Researcher: What surface does this 64-residue minibinder cover on its target, a tetratricopeptide repeat protein from Gilliamella?

Target: MKKLVALFLLFICFSNPSYAQNFRDLSFDELYKKAAEENNPEAQFYLGVRYLYGISVTKDAQKAIEWYEKAAAQGIVYAMSNIASLYYKGEVVDQDYSLAKYWLENAAEQNDHTEAQWNIGWMYSKGYCVKKDIQKAEEWYKKACKNGVQHQICN

Starting binder: EPNLLEIIKEMAAGYKSPEVKKFIIRKAKEIEDKSGGKLTKEEMNKAIFEIVDESMVFAELLKQ

Predicted complex (target, then binder):
Amino acid sequence: MKKLVALFLLFICFSNPSYAQNFRDLSFDELYKKAAEENNPEAQFYLGVRYLYGISVTKDAQKAIEWYEKAAAQGIVYAMSNIASLYYKGEVVDQDYSLAKYWLENAAEQNDHTEAQWNIGWMYSKGYCVKKDIQKAEEWYKKACKNGVQHQICN
Amino acid sequence: EPNLLEIIKEMAAGYKSPEVKKFIIRKAKEIEDKSGGKLTKEEMNKAIFEIVDESMVFAELLKQ
């Protein structure tokens, strides 16, 4: 029974028109309607991509971030990650390591991303990308351990 | 002093997902190969940040 239900749901997901909306292939106006009027978080993410690369619109990194932020507020991890990368690189917006760190950590807290929580703890313990901070490392390791990391540190 | 690949292997030692582990090790090798194995401290930090960030995206895509 559970195998049949899982296969049926998987088939529906791949065949469902809303799952197969192909946000990359929509016209700009169709995508904008889904992002703005329907508050669809995946559409908000892809609208941010459109603005970042100038796909059917003039490039606008600031608008890209604004739309990524709307998607991130609804839990879209790859929107949080893209914002973090933009601020860390500083190529299309002014570099801001504090915002980059904030968004990377926000992504790591979403949906029990155990490896990400572990990575941030490890970064604080060693001082990679951040100033070394053992107390913060322990806080992040504790989150990762609670979520199932099986490492000697968790014992 | 450890190179990027050694650093990423140490970080990934606690990973549960072999797919995410393979992904970040491959990314670390690609970055080291392009740099010729010589990264400044700033370049090292940038590479680590990118690998950590991309691993989160990859792990999220595996759920779908």

Modeller: A mostly helical surface, with aromatic and aliphatic patches among polar groups. The binder lays its third helix across it, joined by its first helix and the following loop. All structures here, and all verdicts on whether binding rises, falls or holds, are computed rather than measured. Residues numbered above 64 are the target's; lower ones are the binder's unless I say otherwise.

Researcher: Is binding predicted to survive Asn45→Trp/Met56→Val?

Modeller: No, it drops sharply, with no reliable pose. Both sit in the third helix: Asn45 hydrogen-bonds to the target's Cys129 backbone, and Met56 reaches Leu104, Ala107, Ala108 and Ala116. Tryptophan may crowd the first site, or valine underfill the second.

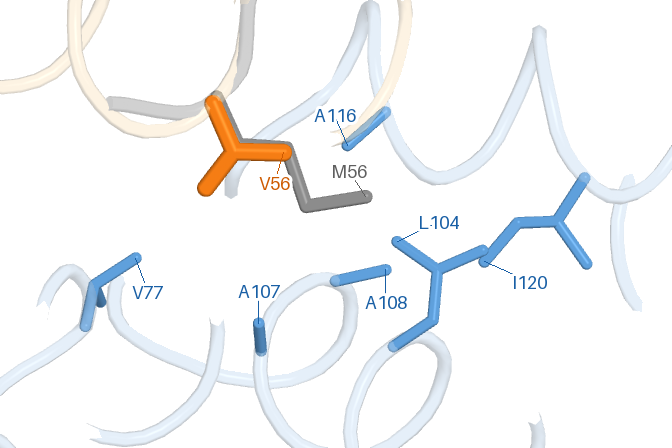
Met56→Val laid onto the starting pose near Leu104, Ala107 and Ala116, with the old side chain gray, the new orange and target residues blue. These views use one predicted model apiece and draw its polar contacts as dashes; the text counts only contacts that most of the models share.

Researcher: Does Tyr15→Phe/Asp53→Phe make a better or worse binder in the predictions?

Modeller: A worse one, and its placement is uncertain. Tyr15, in the loop, hydrogen-bonds to the target's Asn119, as Asp53 in the third helix does to Ser81. Phenylalanine can make neither bond, though either edit could be responsible.

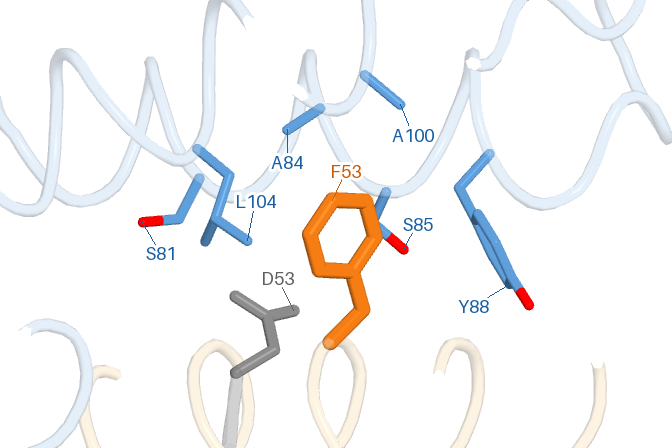
Asp53→Phe near the target's Ser81, Ser85 and Leu104.

Researcher: Is Glu10→Trp/Tyr15→Asp expected to increase affinity?

Modeller: No, a large decrease is expected, with no dependable pose. The first helix gives up Glu10's salt bridge to the target's Lys126. Aspartate also replaces the ring lying against Glu115 with a like charge, which could repel it.

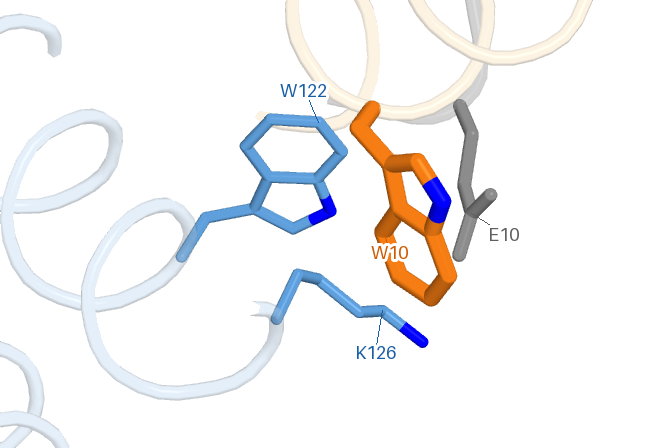
Glu10→Trp laid onto the starting pose beside the target's Trp122 and Lys126.

Researcher: Is Met11→Tyr/Met56→Thr worth pursuing?

Modeller: No, it is predicted to bind worse, and the pose is unresolved. Met11, in the first helix, rests against the target's Asn119 and Trp122, where tyrosine may fit poorly. Threonine, like valine, may be too short for Met56's nonpolar patch.

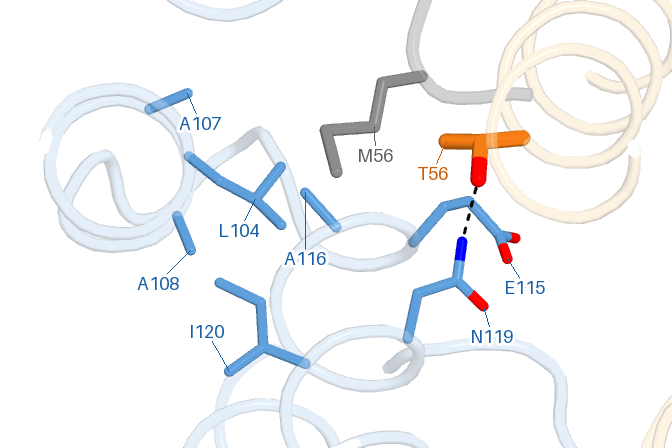
Met56→Thr near the target's Leu104, Ala107 and Ala116.

Researcher: Is modelled binding preserved with Tyr15→Leu/Glu50→Tyr?

Modeller: No, it's reduced, without a trustworthy pose. Leucine lacks the ring and hydroxyl that Tyr15 offers Glu115 and Asn119. Glu50, in the third helix, only grazes the target's Lys89, so its contacts explain little.

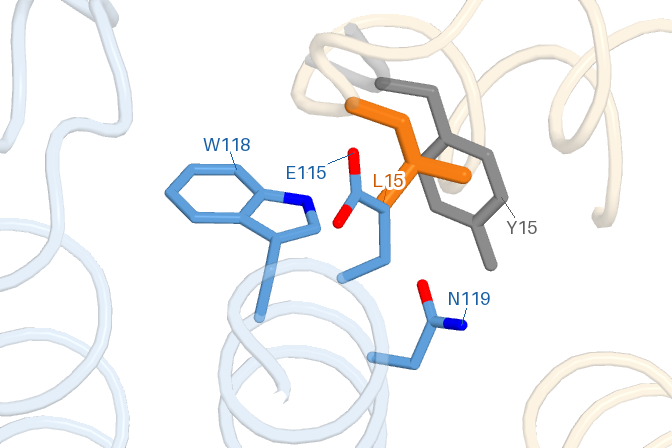
Tyr15→Leu beside the target's Glu115, Trp118 and Asn119.

Researcher: How would you rate Glu42→Lys/Phe49→Thr?

Modeller: As a worse binder by prediction, with no settled position. Both are in the third helix. Glu42 just brushes the target's Tyr97, whereas Phe49 nestles among Ala84, Tyr88, Ala100, Leu104 and Cys129. Small, polar threonine probably leaves that pocket underfilled.

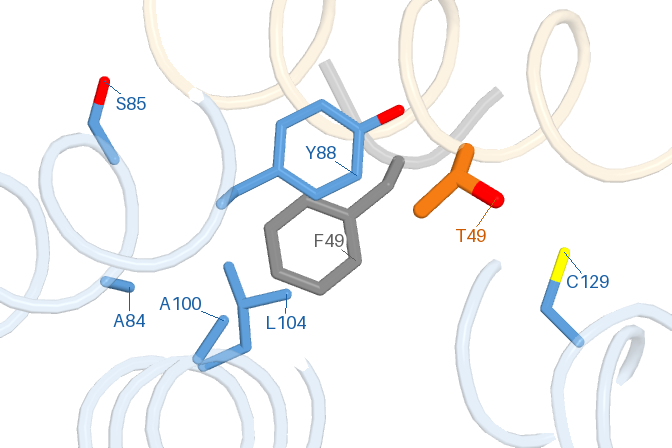
Phe49→Thr among the target's Ala84, Tyr88, Ala100 and Leu104.

Researcher: Should we expect higher affinity from Ile7→Met/Val52→Asp?

Modeller: No, expect much lower, and no clear pose emerges. Ile7, in the first helix, leans on the target's Trp122 and Tyr128; Val52, in the third, meets Leu104, Asn119 and Met123. Burying a carboxylate there is plausibly costly, though methionine may contribute.

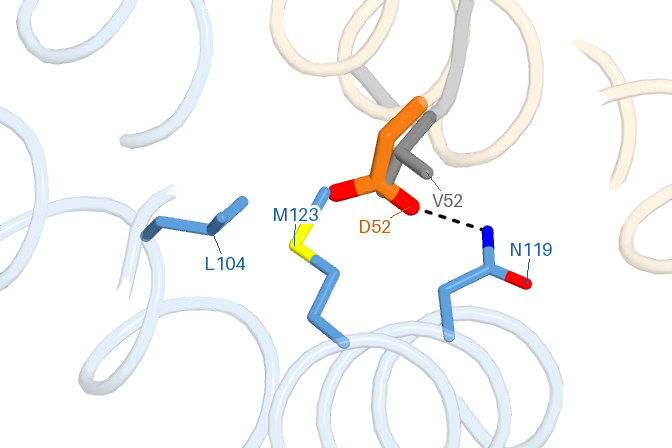
Val52→Asp near the target's Leu104, Asn119 and Met123.

Researcher: Does Tyr15→Trp/Phe49→Leu merit following up?

Modeller: No, predicted binding is weaker and the placement unreliable. Both keep hydrophobic character while changing shape. Tryptophan may be too broad beside Glu115, or leucine may fill the Tyr88 pocket less fully than a flat ring.

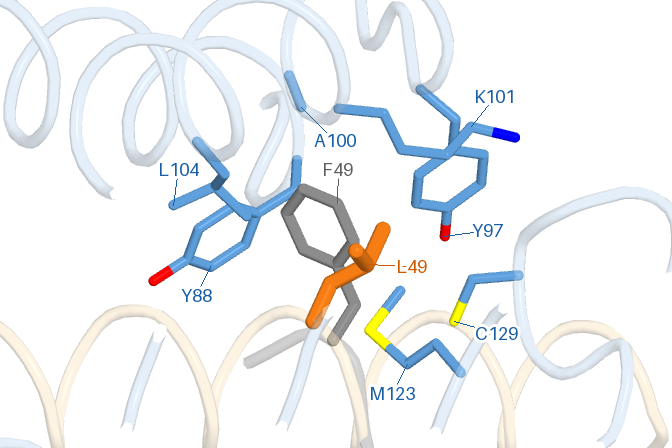
Phe49→Leu among the target's Tyr88, Ala100, Leu104 and Cys129.

Researcher: Does predicted binding hold with Met11→Pro/Lys46→His?

Modeller: It holds and improves, making this the incumbent. In the third helix, His46 keeps lysine's contacts with the target's Tyr88 and adds a hydrogen bond to Tyr97. Pro11 retains Trp122 but loses Asn119 and the backbone bond to Trp118. The binder's Glu10 and Ile48 now also touch Trp122, and Lys16 meets Gln150. Glu10's salt bridge and Tyr15's contacts with Asn119 disappear, so neither seems essential. Fuller coverage of Trp122 may help, but the two edits can't be separated.

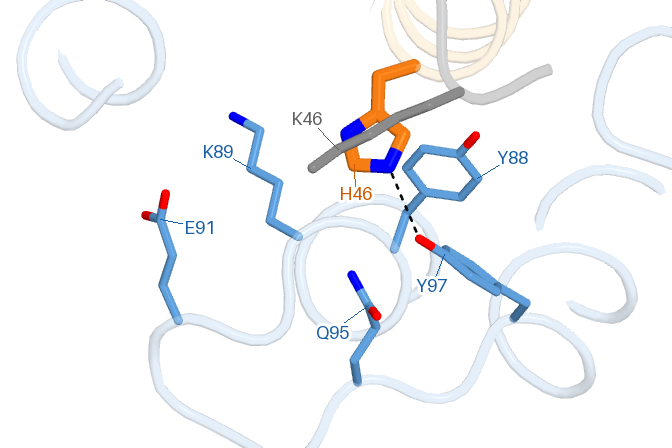
Lys46→His beside the target's Tyr88, Lys89 and Tyr97.

Researcher: On that incumbent, is Glu10→Asp/His46→Asn modelled as better or worse?

Modeller: Far worse, with no credible pose. Aspartate keeps the charge but may fall short of the target's Trp122. Asparagine can still hydrogen-bond, yet has no ring to lay against Tyr88.

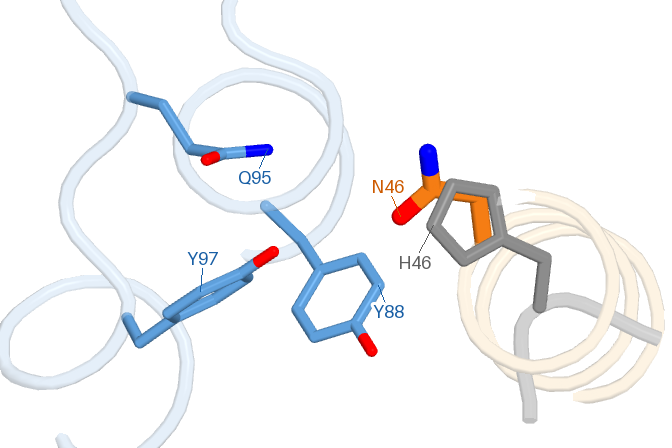
His46→Asn near the target's Tyr88, Gln95 and Tyr97.

Researcher: Is an affinity gain expected from Tyr15→Phe/Lys63→Leu?

Modeller: No, a steep loss is expected, and the pose is uncertain. Lys63, ending the third helix, hydrogen-bonds to the target's Asp112 backbone, which leucine's side chain cannot do. Tyr15 now just rests on Glu115, so its contacts don't show why its hydroxyl would matter.

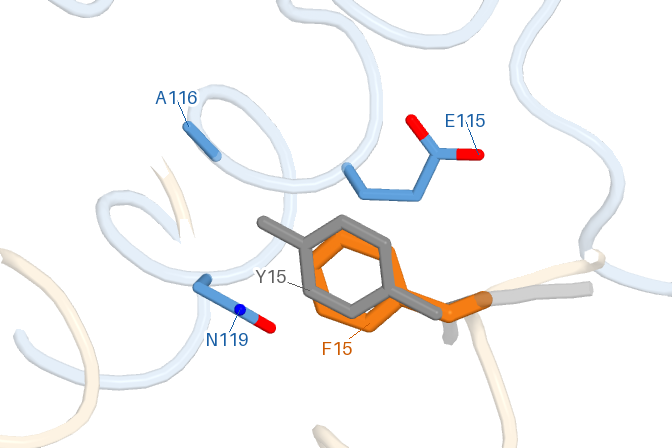
Tyr15→Phe beside the target's Glu115, Ala116 and Asn119.

Researcher: Is Lys22→Glu/Asp53→Arg worth taking forward?

Modeller: Yes, it is predicted to bind far better and becomes the incumbent. Arg53 keeps the hydrogen bond to the target's Ser81 and the packing against Ser81 and Leu104, and extends to Ser85, while His46 loses its backbone bond to Tyr88. A long side chain with a polar tip plausibly suits this mixed patch. Position 22, in the second helix, has no lasting target contact either way, but an indirect contribution remains possible.

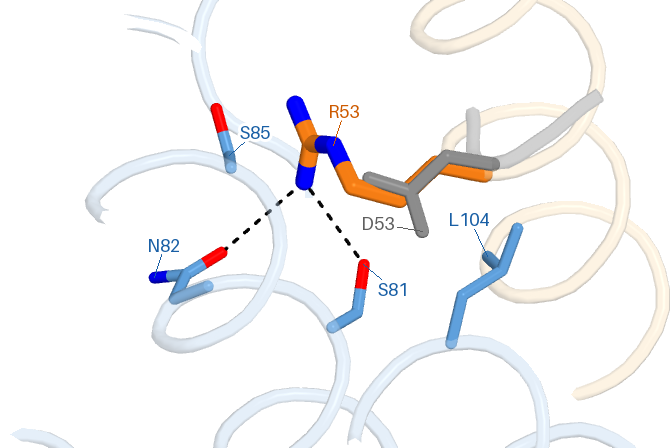
Asp53→Arg near the target's Ser81, Asn82, Ser85 and Leu104.

Researcher: Is the new incumbent's predicted binding preserved with Lys16→His/Lys27→Leu?

Modeller: No, it's greatly reduced, with no firm pose. Lys16, in the loop, packs against and hydrogen-bonds to the target's Gln150, which histidine may not reach. Lys27, in the second helix, makes no consistent target contact.

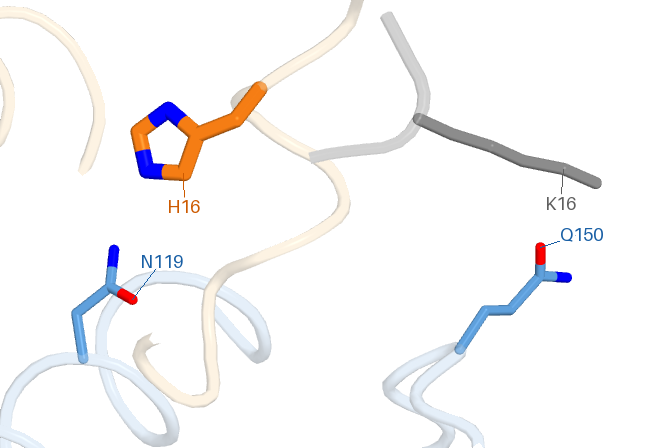
Lys16→His laid onto the incumbent's pose near the target's Asn119 and Gln150.

Researcher: Which way does Glu10→Asn/Arg26→His move the prediction?

Modeller: Toward a much worse binder, in a shifted pose. Asn10 only skims Trp118 and Trp122, where glutamate packed against Trp122. His26, in the second helix, meets the target's Phe8, whereas arginine had no stable partner. Lys16's bond to Gln150 and Met56's contact with His113 are lost, suggesting the disturbance spreads.

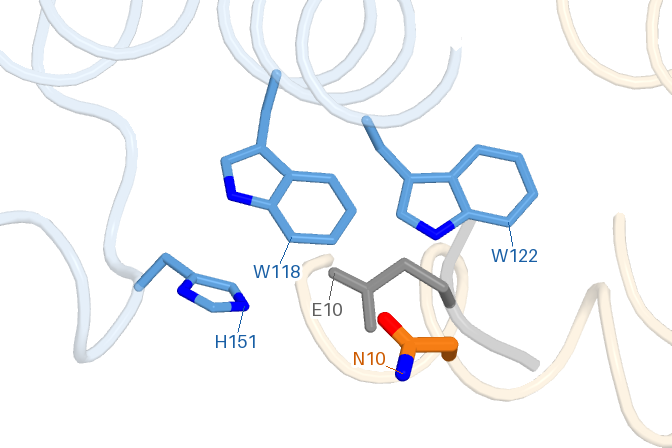
Glu10→Asn near the target's Trp118, Trp122 and His151.

Researcher: Is Tyr15→Phe/Arg53→Asp expected to raise affinity?

Modeller: No, a large fall is expected, without a convincing pose. Restoring aspartate presumably gives up arginine's reach to Ser85. That fits Arg53 being valuable, but Tyr15→Phe, present in other weaker variants too, clouds the test.

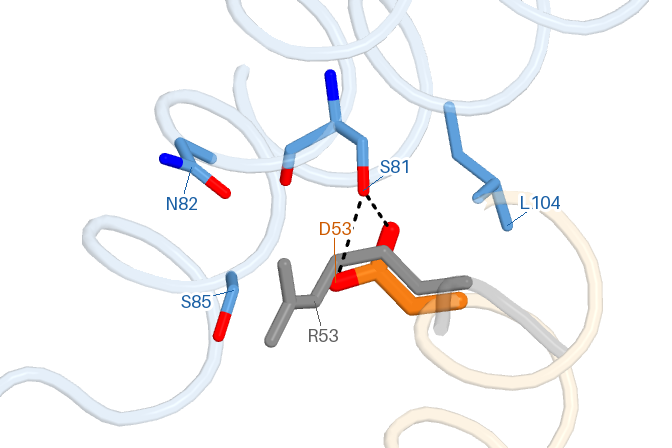
Arg53→Asp near the target's Ser81, Ser85 and Leu104.

Researcher: Is Pro11→Asn/Val57→Ala a promising direction?

Modeller: No, modelled binding is far worse and the pose moves. Asn11 keeps Trp122 and adds hydrogen bonds to Trp118 and Asn119, and Tyr15 regains its Asn119 bond. But Ala57, in the third helix, hardly reaches the target's Tyr78, which valine packed against. Glu10's Trp122 contact also goes, as do the Lys16–Gln150 and Arg53–Ser81 bonds. The new bonds apparently don't repay those losses.

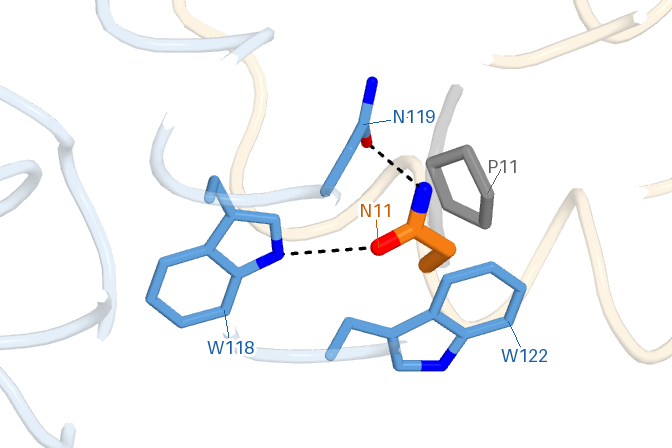
Pro11→Asn beside the target's Trp118, Asn119 and Trp122.

Researcher: Does binding survive Glu10→Phe/Ile48→Ala in the predictions?

Modeller: No, it falls heavily, leaving the placement unclear. Ile48, in the third helix, touches the target's Trp122, Tyr128 and Cys129, and alanine probably leaves a gap. Phenylalanine might seem suited to Trp122, but every variant replacing Glu10 fares badly, always alongside another edit.

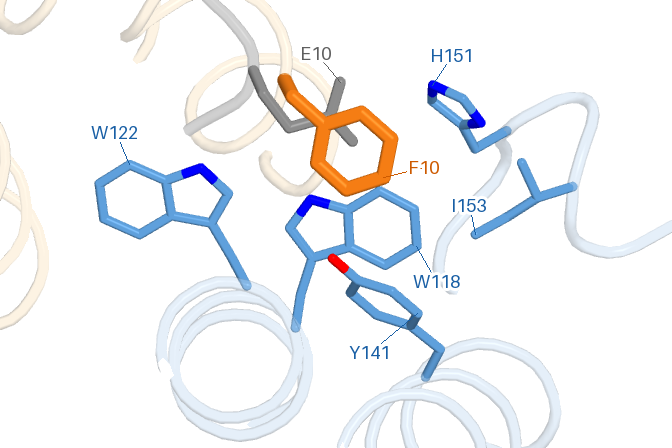
Glu10→Phe near the target's Trp118, Trp122 and His151.

Researcher: Better or worse with Arg26→Lys/Glu42→Lys?

Modeller: Neither; predicted binding stays comparable, and the incumbent stands. Position 26 still has no persistent target contact, and Lys42 grazes Tyr97 as glutamate does. This tolerance points to Phe49→Thr as the likelier problem in the earlier pairing, although the background differs.

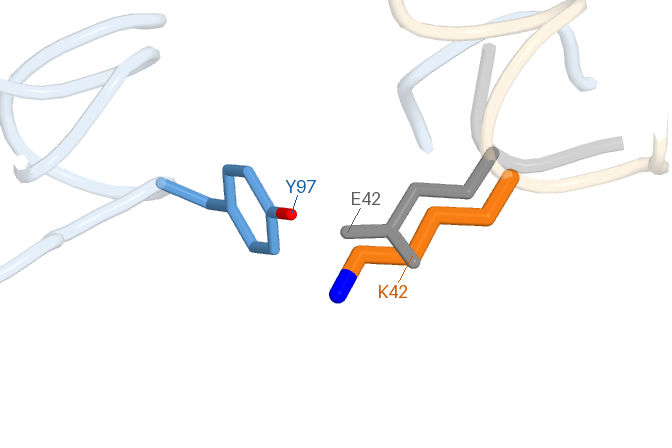
Glu42→Lys beside the target's Tyr97.

Researcher: Which design comes out best overall?

Modeller: The one carrying Met11→Pro/Lys22→Glu/Lys46→His/Asp53→Arg, predicted to bind far better than the start, with a confidently modelled interface.

Final binder: EPNLLEIIKEPAAGYKSPEVKEFIIRKAKEIEDKSGGKLTKEEMNHAIFEIVRESMVFAELLKQ

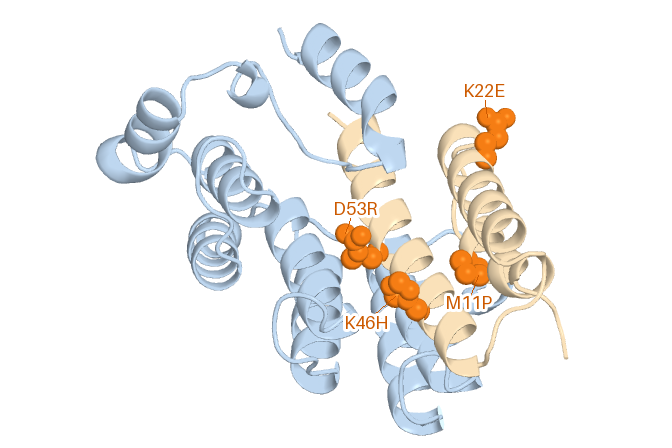
The final complex, with the target pale blue, the binder pale orange and side chains differing from the start as orange spheres.

Researcher: What does this target want from a binder?

Modeller: The predictions favor a well-filled hydrophobic center along the binder's third helix: aromatic Phe49 in the pocket by the target's Tyr88 and Leu104, branched Ile48, Val52 and Val57 against Trp122, Met123 and Tyr78 respectively, and long Met56 over Ala107, Ala108 and Ala116. His46 supplies a ring beside Tyr88, while Ile7, Glu10 and Pro11 cover Trp122 and Tyr15 rests on Glu115.

Around that, they favor polar side chains that reach their partners: Arg53 to Ser81, Lys16 to Gln150, Asn45 to the Cys129 backbone and Glu60 to His113. They argue against shrinking the hydrophobic residues, burying charge at position 52, replacing Glu10 or Tyr15, and adding hydrogen bonds at the expense of the pose. Because the edits come in pairs, each single-position preference remains an inference.